Client: The target is a BFN domain-containing protein from Pseudomonadota.

Target sequence: MADYHSPTVIQPTIPSADMTALERLILGHIFDTEADGDGLYLFAEIGPSDSFELPVRDLRRAIAASADTESTVNAYISERIAALTDDDTHVEIDLSGMSWEFILQDIVRRSPTLDHVTAISAFTCTRMRPDGFGGMAVVITADAIRGKSTNDIVEDFLGDDAHDALYAGTHVLLRVREHAVKEQIAEAIGADPDLTSINPDAVTESDIRSACLDVVACSDLSEEQGAAEFRAAVAAIRAAERRDQAPG

Starting minibinder: MRRRRIVKIVVTGDTIYIIIVIVLRDVDEDGDIFRVREIIIRIDFSDGKVTIVVLEKDRFMTKKELERYE

Backbone model:
């Protein structure tokens, strides 16, 4: 029996003033914390926790103390506890969807002093198994989260045309046919005058790709491809409407 | 060889999370531990704008963790 761990360190220390009460509560369950001056050092000896149980009272108190700040974690937690009753004294919080990197990104976006945060992880195993070792580096800025693993580095070093062809599976992850979505956009706009007032030509290829990501999970590609493409078309139209209206 | 892939969508207010878990390797003899590539696409529809952030990372997942996506 082998144990697998992903010890993680967050740098730099995060000023306490840059975190809401809810962010501090949630991050303190994801990571171990250590006070360092007016900031907080976040780390995890065996790896960050993405599921944990909390008293509902503590969550409600932290949400109330955080109400003046718009944050991803506040929206996520508030929705998860909205249906609970007085009989529910504890709740299990599952962050597998809204990952801790997004919480740190919100902090970076608000911070007057942080322009980025890094998360460095090792992958370790108590036995010398080759798949139990490696590393991960993540850089979190206000507008992007960029990561590279030691596996990515090895693949980069081994990259040639034959190797790239065998492992160029990024197109496998996007099984929605973008040209079919483009055709559905024209049909949807023509068939429903209440859907939008924009011209089909105003919907960009970038809008289409972004919308395809909205719906990629909901289809078995062998059976529901047409339905997924229609839903992606509607989502792309909504994205184009928002872009066209926002910048003026 | 086709890799095992699990996809889940989580919606919270004006935000959509598309989580894609690709099993890279079964690293345990009993098939209880996996090395995975986790891709999370956050799409935020606030204030009439669309903002997209993509997170890609490798990590370990247990069989129980993978089952949470099913």
């Amino acid at each position: 029996m082998a144990d697998y761990h992903s010890p993680t360190v967050i740098q730099p220390t995060i000023p306490s003033a840059d975190m809401t009460a809810l962010e501090r509560l949630i991050l303190g369950h994801i990571f171990d914390t250590e006070a360092d001056g007016d900031g907080l050092y976040l780390f995890a000896e065996i790896g960050p926790s993405d599921s944990f149980e909390l008293p509902v009272r503590d969550l409600r108190r932290a949400i109330a103390a955080s109400a003046d700040t718009e944050s991803t974690v506040n929206a996520y937690i508030s929705e998860r506890i909205a249906a609970l009753t007085d009989d529910d004294t504890h709740v299990e919080i599952d962050l597998s969807g809204m990952s801790w990197e997004f919480i740190l990104q919100d902090i970076v976006r608000r911070s007057p002093t942080l322009d980025h945060v890094t998360a460095i992880s090792a992958f370790t195993c108590t036995r010398m198994r080759p798949d139990g070792f490696g590393g991960m580096a993540v850089v979190i800025t206000a507008d992007a989260i960029r990561g590279k693993s030691t596996n990515d580095i090895v693949e980069d070093f081994l990259g040639d045309d034959a190797h790239d062809a065998l492992y160029a599976g990024t197109h496998v992850l996007l099984r929605v046919r973008e040209h079919a979505v483009k055709e559905q956009i024209a049909e949807a706009i023509g068939a429903d005058p209440d859907l939008t007032s924009i011209n089909p030509d105003a919907v960009t290829e970038s809008d289409i790709r972004s919308a395809c990501l909205d719906v990629v999970a909901c289809s078995d590609l062998s059976e529901e491809q047409g339905a997924a493409e229609f839903r992606a078309a509607v989502a792309a139209i909504r994205a184009a409407e928002r872009r066209d209206q926002a910048p003026g | 060889m086709r890799r095992r892939r699990i996809v889940k969508i989580v919606v919270t207010g004006d935000t959509i999370y598309i989580i894609i878990v690709i099993v890279l390797r079964d690293v345990d003899e009993d098939g209880d531990i996996f090395r995975v590539r986790e891709i999370i696409i956050r799409i935020d529809f606030s204030d009439g704008k669309v903002t997209i952030v993509v997170l890609e990372k490798d990590r370990f997942m247990t069989k129980k963790e993978l089952e949470r996506y099913e």

Consultant: All structures and outcomes discussed here are computed predictions, plausible but unverified by experiment.

Client: What does F45V do in the binder's third strand?

Consultant: It is predicted to be neutral. Neither phenylalanine nor valine keeps a contact with the target, which may be why the ring is dispensable. The starting design remains the template, the best design so far, on which each variant is built and against which it is judged.

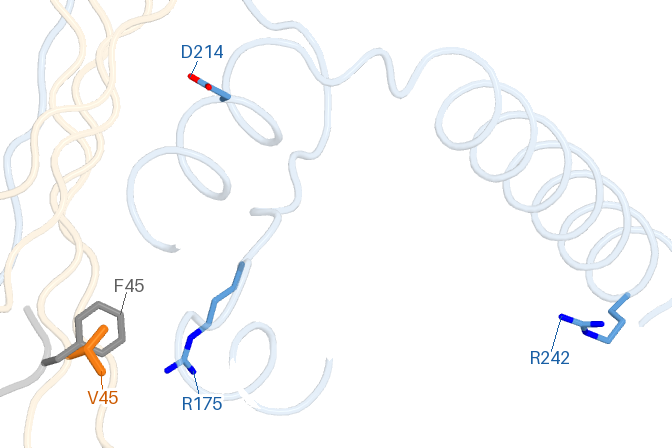
F45V with target R175, D214 and R242; close-ups show the old side chain in gray, the new in orange and target residues in blue. In every panel, a dashed line is a polar contact in that particular model; some don't hold up in repeat predictions, and the text doesn't count them.

Client: And I22Y/I43P/K57E, across strands two to four?

Consultant: This variant ranks far worse, and cannot be placed reliably on the target. Binder K57 normally hydrogen-bonds to target S99, rests against M136 and forms a salt bridge with E101, which glutamate would probably repel. Binder I22 and I43 have no lasting target contacts, but proline could disrupt the strand. The blame cannot be assigned to one change.

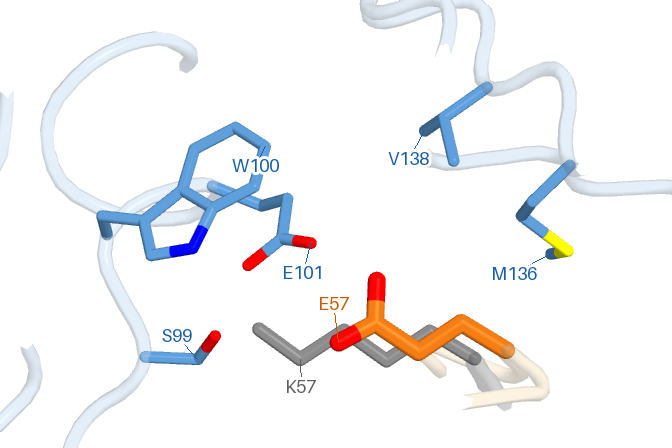
K57E with target S99, E101 and M136.

Client: What about T12I/I16V/K49E, in strands one, two and four?

Consultant: It ranks about level with the template. Isoleucine 12 keeps threonine's packing against target A75, Y76 and E79 but loses its hydrogen bonds to E79 and R80. The binder shifts, and its G13 backbone bonds to target E79, perhaps compensating. The other two positions stay out of contact.

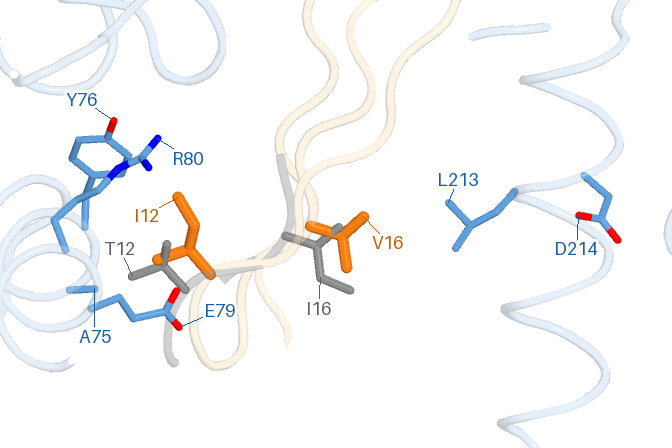
T12I and I16V with target A75, Y76, E79, R80 and L213.

Client: How does E29Q/E38P/I41G fare, in a loop and strand three?

Consultant: The predicted effect is negative. Glutamine 29 gives up a salt bridge to target R129, and as the binder moves, its K57 and R68 lose bonds to target S99 and D94, respectively. Positions 38 and 41 had little or no target contact, but proline and glycine both suit strands poorly and may loosen the sheet.

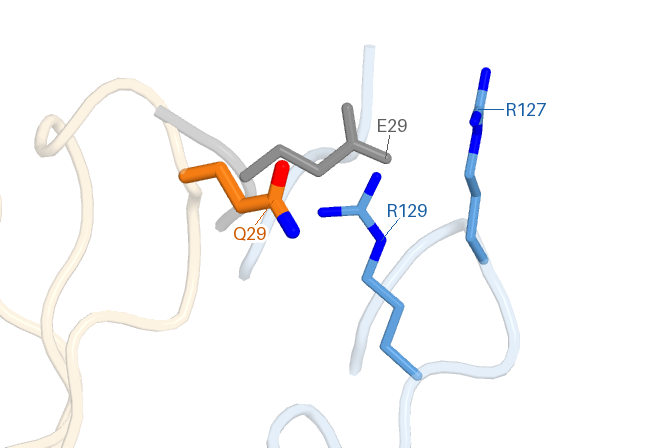
E29Q with target R127 and R129.

Client: Does I52A matter, in strand four?

Consultant: It is predicted to be neutral. The binder settles differently, but neither side chain engages the target steadily.

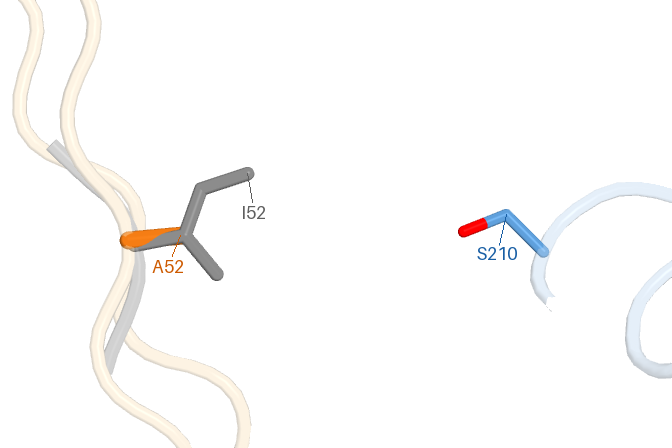
I52A with target S210.

Client: And V7T/I52V/R59M, in strands one and four?

Consultant: The ranking hardly moves. Methionine 59 loses arginine's salt bridge to target D50, valine 52 gains packing on target L173, and position 7 loses a glancing touch. These effects may be small or may cancel.

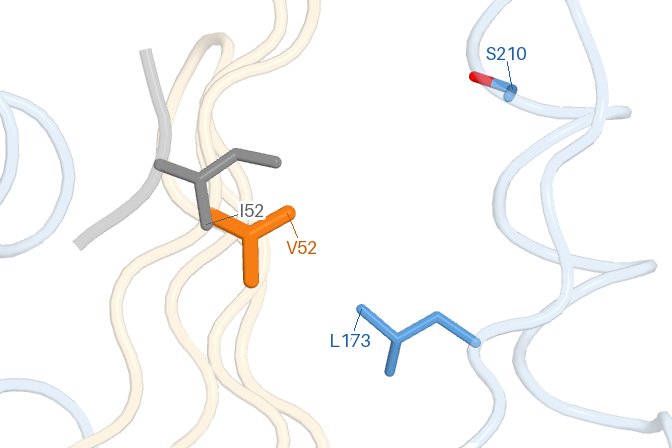
I52V with target L173 and S210.

Client: What comes of the loop change D28V?

Consultant: It matches the template in silico. Valine drops the salt bridge to target R129, suggesting that this charge pair contributes little.

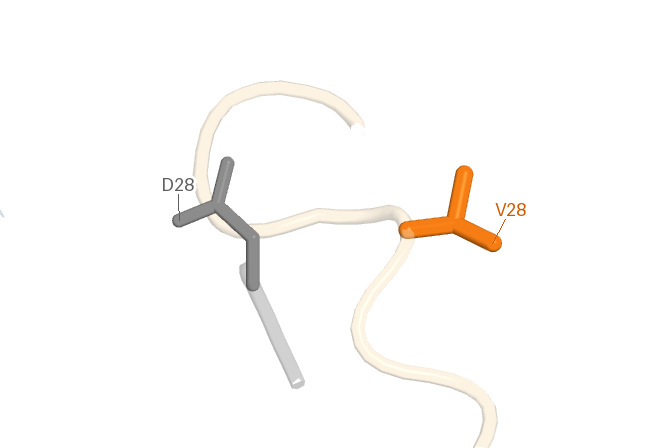
D28V, with the old binder overlaid on the new pose and no target residue near enough to draw.

Client: How about I43K/G48V/D58Y, from strand three to strand four?

Consultant: It is predicted to destabilize the complex greatly. Binder D58 lies against target F123 and hydrogen-bonds to S149; tyrosine instead leans on S149 and N151 without that bond. Binder R35 and K57 lose packing too, so the bulky ring may displace this region. Positions 43 and 48 make no target contact, but could harm the fold, especially by losing a loop glycine.

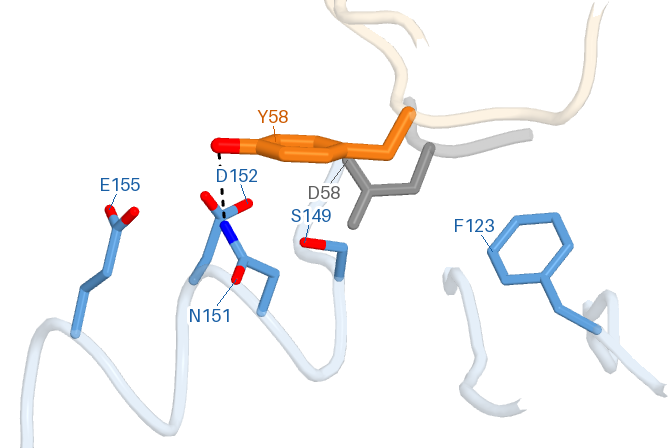
D58Y with target F123, S149 and N151.

Client: And V7L/K8F/E65T, in the first strand and the helix?

Consultant: The predicted effect is neutral. Threonine 65 removes a negative charge near target D50, which should ease repulsion, yet no net benefit appears. Positions 7 and 8 at most graze the target, before or after.

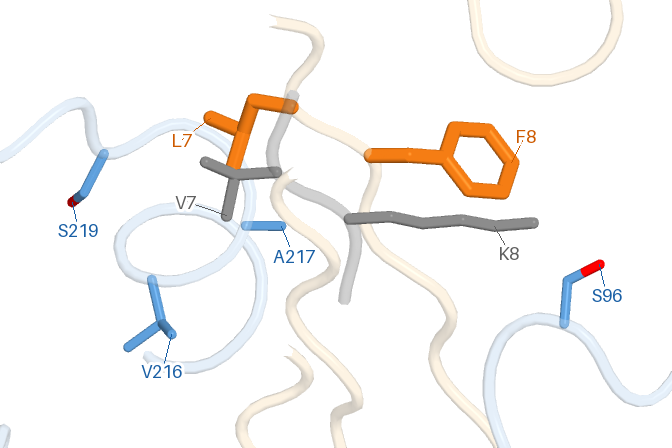
V7L and K8F with target S96, A217 and S219.

Client: What does I19V do in strand two?

Consultant: It is predicted to be beneficial, and this variant becomes the template. Isoleucine presses on target G97, whereas the shorter valine only brushes S96 and G97. The binder shifts, its K8 hydrogen-bonding to target S96 and its D28 meeting target Y4. Less bulk may let the sheet sit more comfortably against the target's loop.

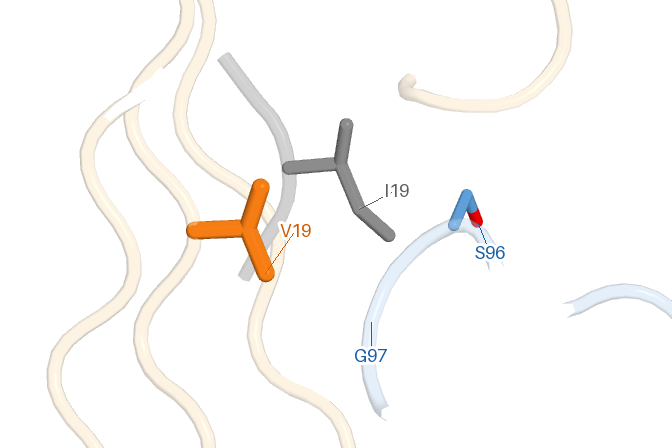
I19V with target S96 and G97.

Client: And V27L, in the loop after that strand?

Consultant: It ranks alongside the new template. Leucine preserves valine's packing on target Y4 and D131 and the backbone hydrogen bond to Y4, though binder D28 loses its contact with that tyrosine.

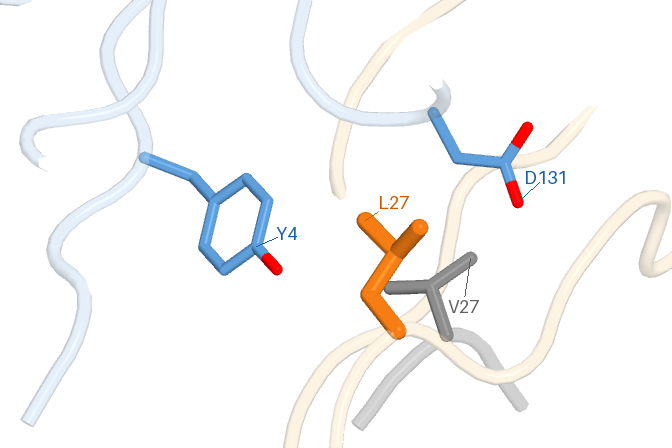
V27L with target Y4 and D131.

Client: What about D28Y, next door?

Consultant: It is predicted to be neutral. Aspartate's salt bridge to target R129 and contact with Y4 give way to tyrosine lying against R129. Again, the charge seems optional.

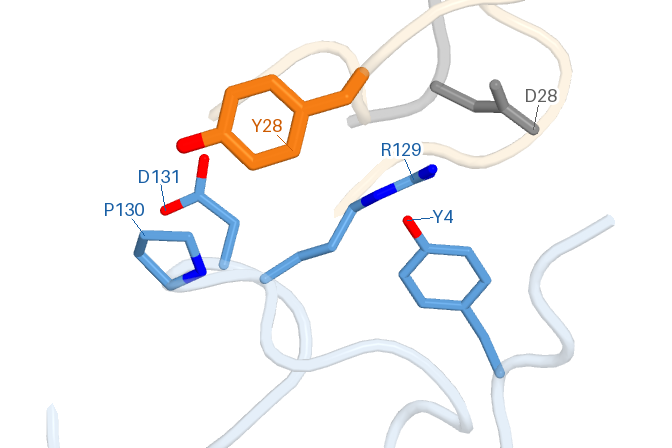
D28Y with target Y4, R129, P130 and D131.

Client: How does T12S/E29D/R59M compare?

Consultant: It performs about equally in silico. In strand one, serine trades threonine's packing on the target helix for a hydrogen bond to its E79. Aspartate 29 forms a salt bridge with target R129, which glutamate only skims in this template, while methionine 59 forfeits the bridge to target D50.

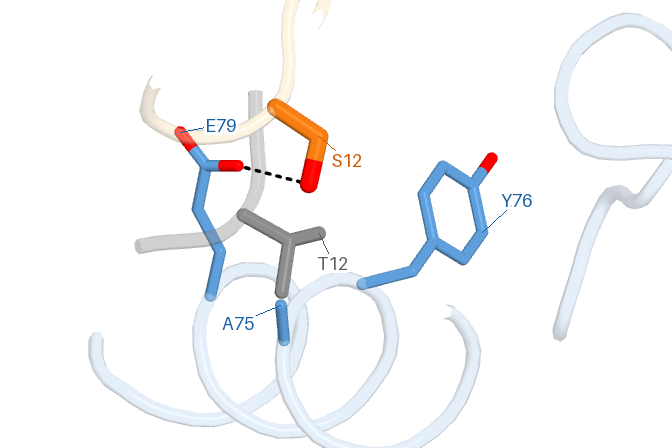
T12S with target A75, Y76 and E79.

Client: And the loop change G31R?

Consultant: The ranking is essentially unchanged. Unlike glycine, arginine reaches the target, bonding to the A2 backbone and pairing with D3. Meanwhile, a hydrogen bond to target Y4 passes from binder V27 to D28. Chain ends are often mobile, which may limit the value of the added contacts.

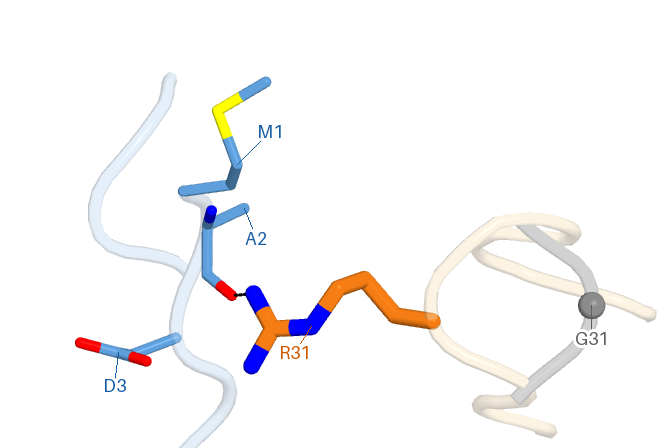
G31R with target M1, A2 and D3, the old binder overlaid on the new pose.

Client: What happens with T12S/V27L/E38K?

Consultant: It outperforms the template in silico and replaces it. Serine 12 again swaps packing for a hydrogen bond to target E79, and leucine 27 retains valine's contacts. In strand three, lysine 38 bonds to the backbone of target S96, which glutamate hardly reached. The pose shifts, bringing binder R68 against target D94 but parting binder D28 from target Y4 and binder L55 from target F102. E38K is a tempting explanation, since the other changes appeared in neutral variants, but no variant isolates it.

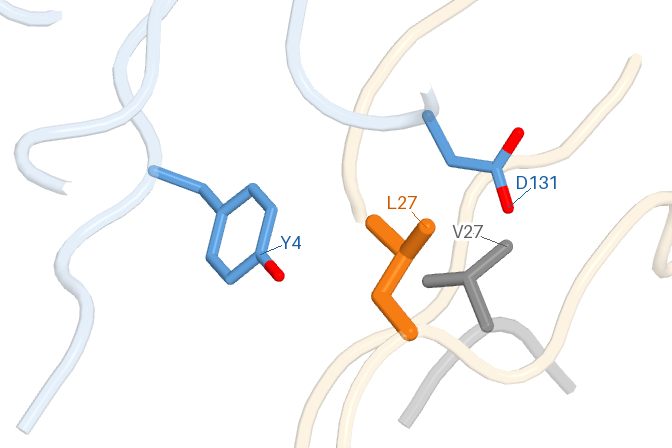
V27L with target Y4 and D131.

Client: And I43M, in strand three?

Consultant: The predicted effect is neutral, so the template stands. Neither residue holds a target contact, and methionine keeps the position hydrophobic.

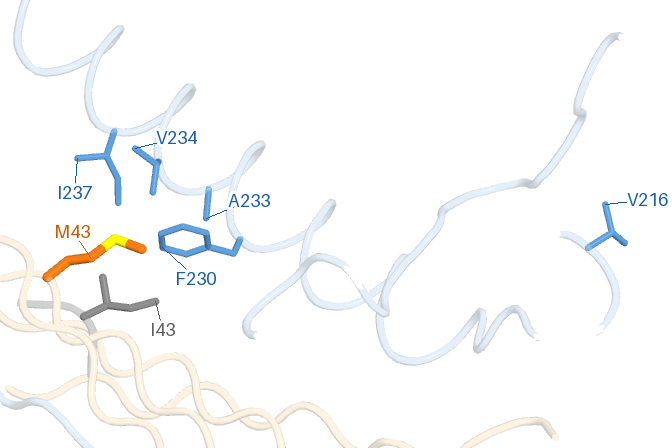
I43M with target V216, F230, A233, V234 and I237.

Client: Which design comes out best overall?

Consultant: The one carrying T12S/I19V/V27L/E38K. It ranks far better than the start, and its interface is predicted with confidence.

Its sequence: MRRRRIVKIVVSGDTIYIVIVIVLRDLDEDGDIFRVRKIIIRIDFSDGKVTIVVLEKDRFMTKKELERYE

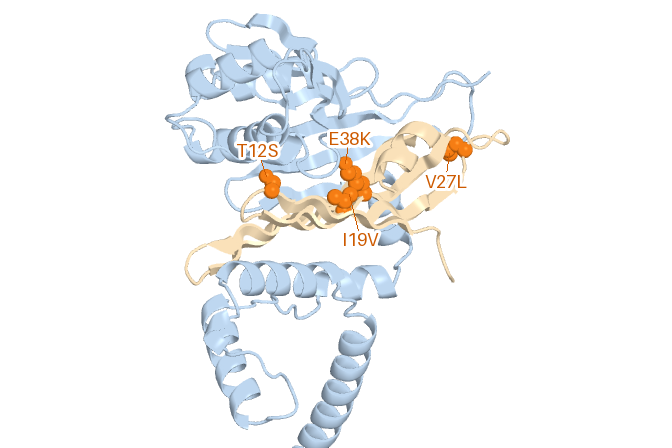
The final complex, with the target pale blue, the binder pale orange and side chains differing from the start as orange spheres.

Client: So what does this target want from a binder?

Consultant: The predictions favor a sheet that lays hydrophobic side chains, binder Y17, I40 and V53, around target F102, with valine preferred to isoleucine at 19, opposite target G97. A second hydrophobic group, binder L27, I33 and F60, gathers around target Y4.

Polar partners complete the modelled interface. Binder K8, R25, R37 and K57 pair with target D94, D131, D152 and E101, respectively, so positive charges suit this acidic surface. Binder S12 and D58 hydrogen-bond to target E79 and S149, while binder R35 and K38 bond to the target's backbone. Many of these positions are never varied, so their importance is inferred from contacts, and the charge pairs at binder 28 and 59 appear expendable.

The predictions argue for keeping lysine at 57 and a small polar residue at 58, and for avoiding proline or glycine in strand three, although each warning comes from several changes made together.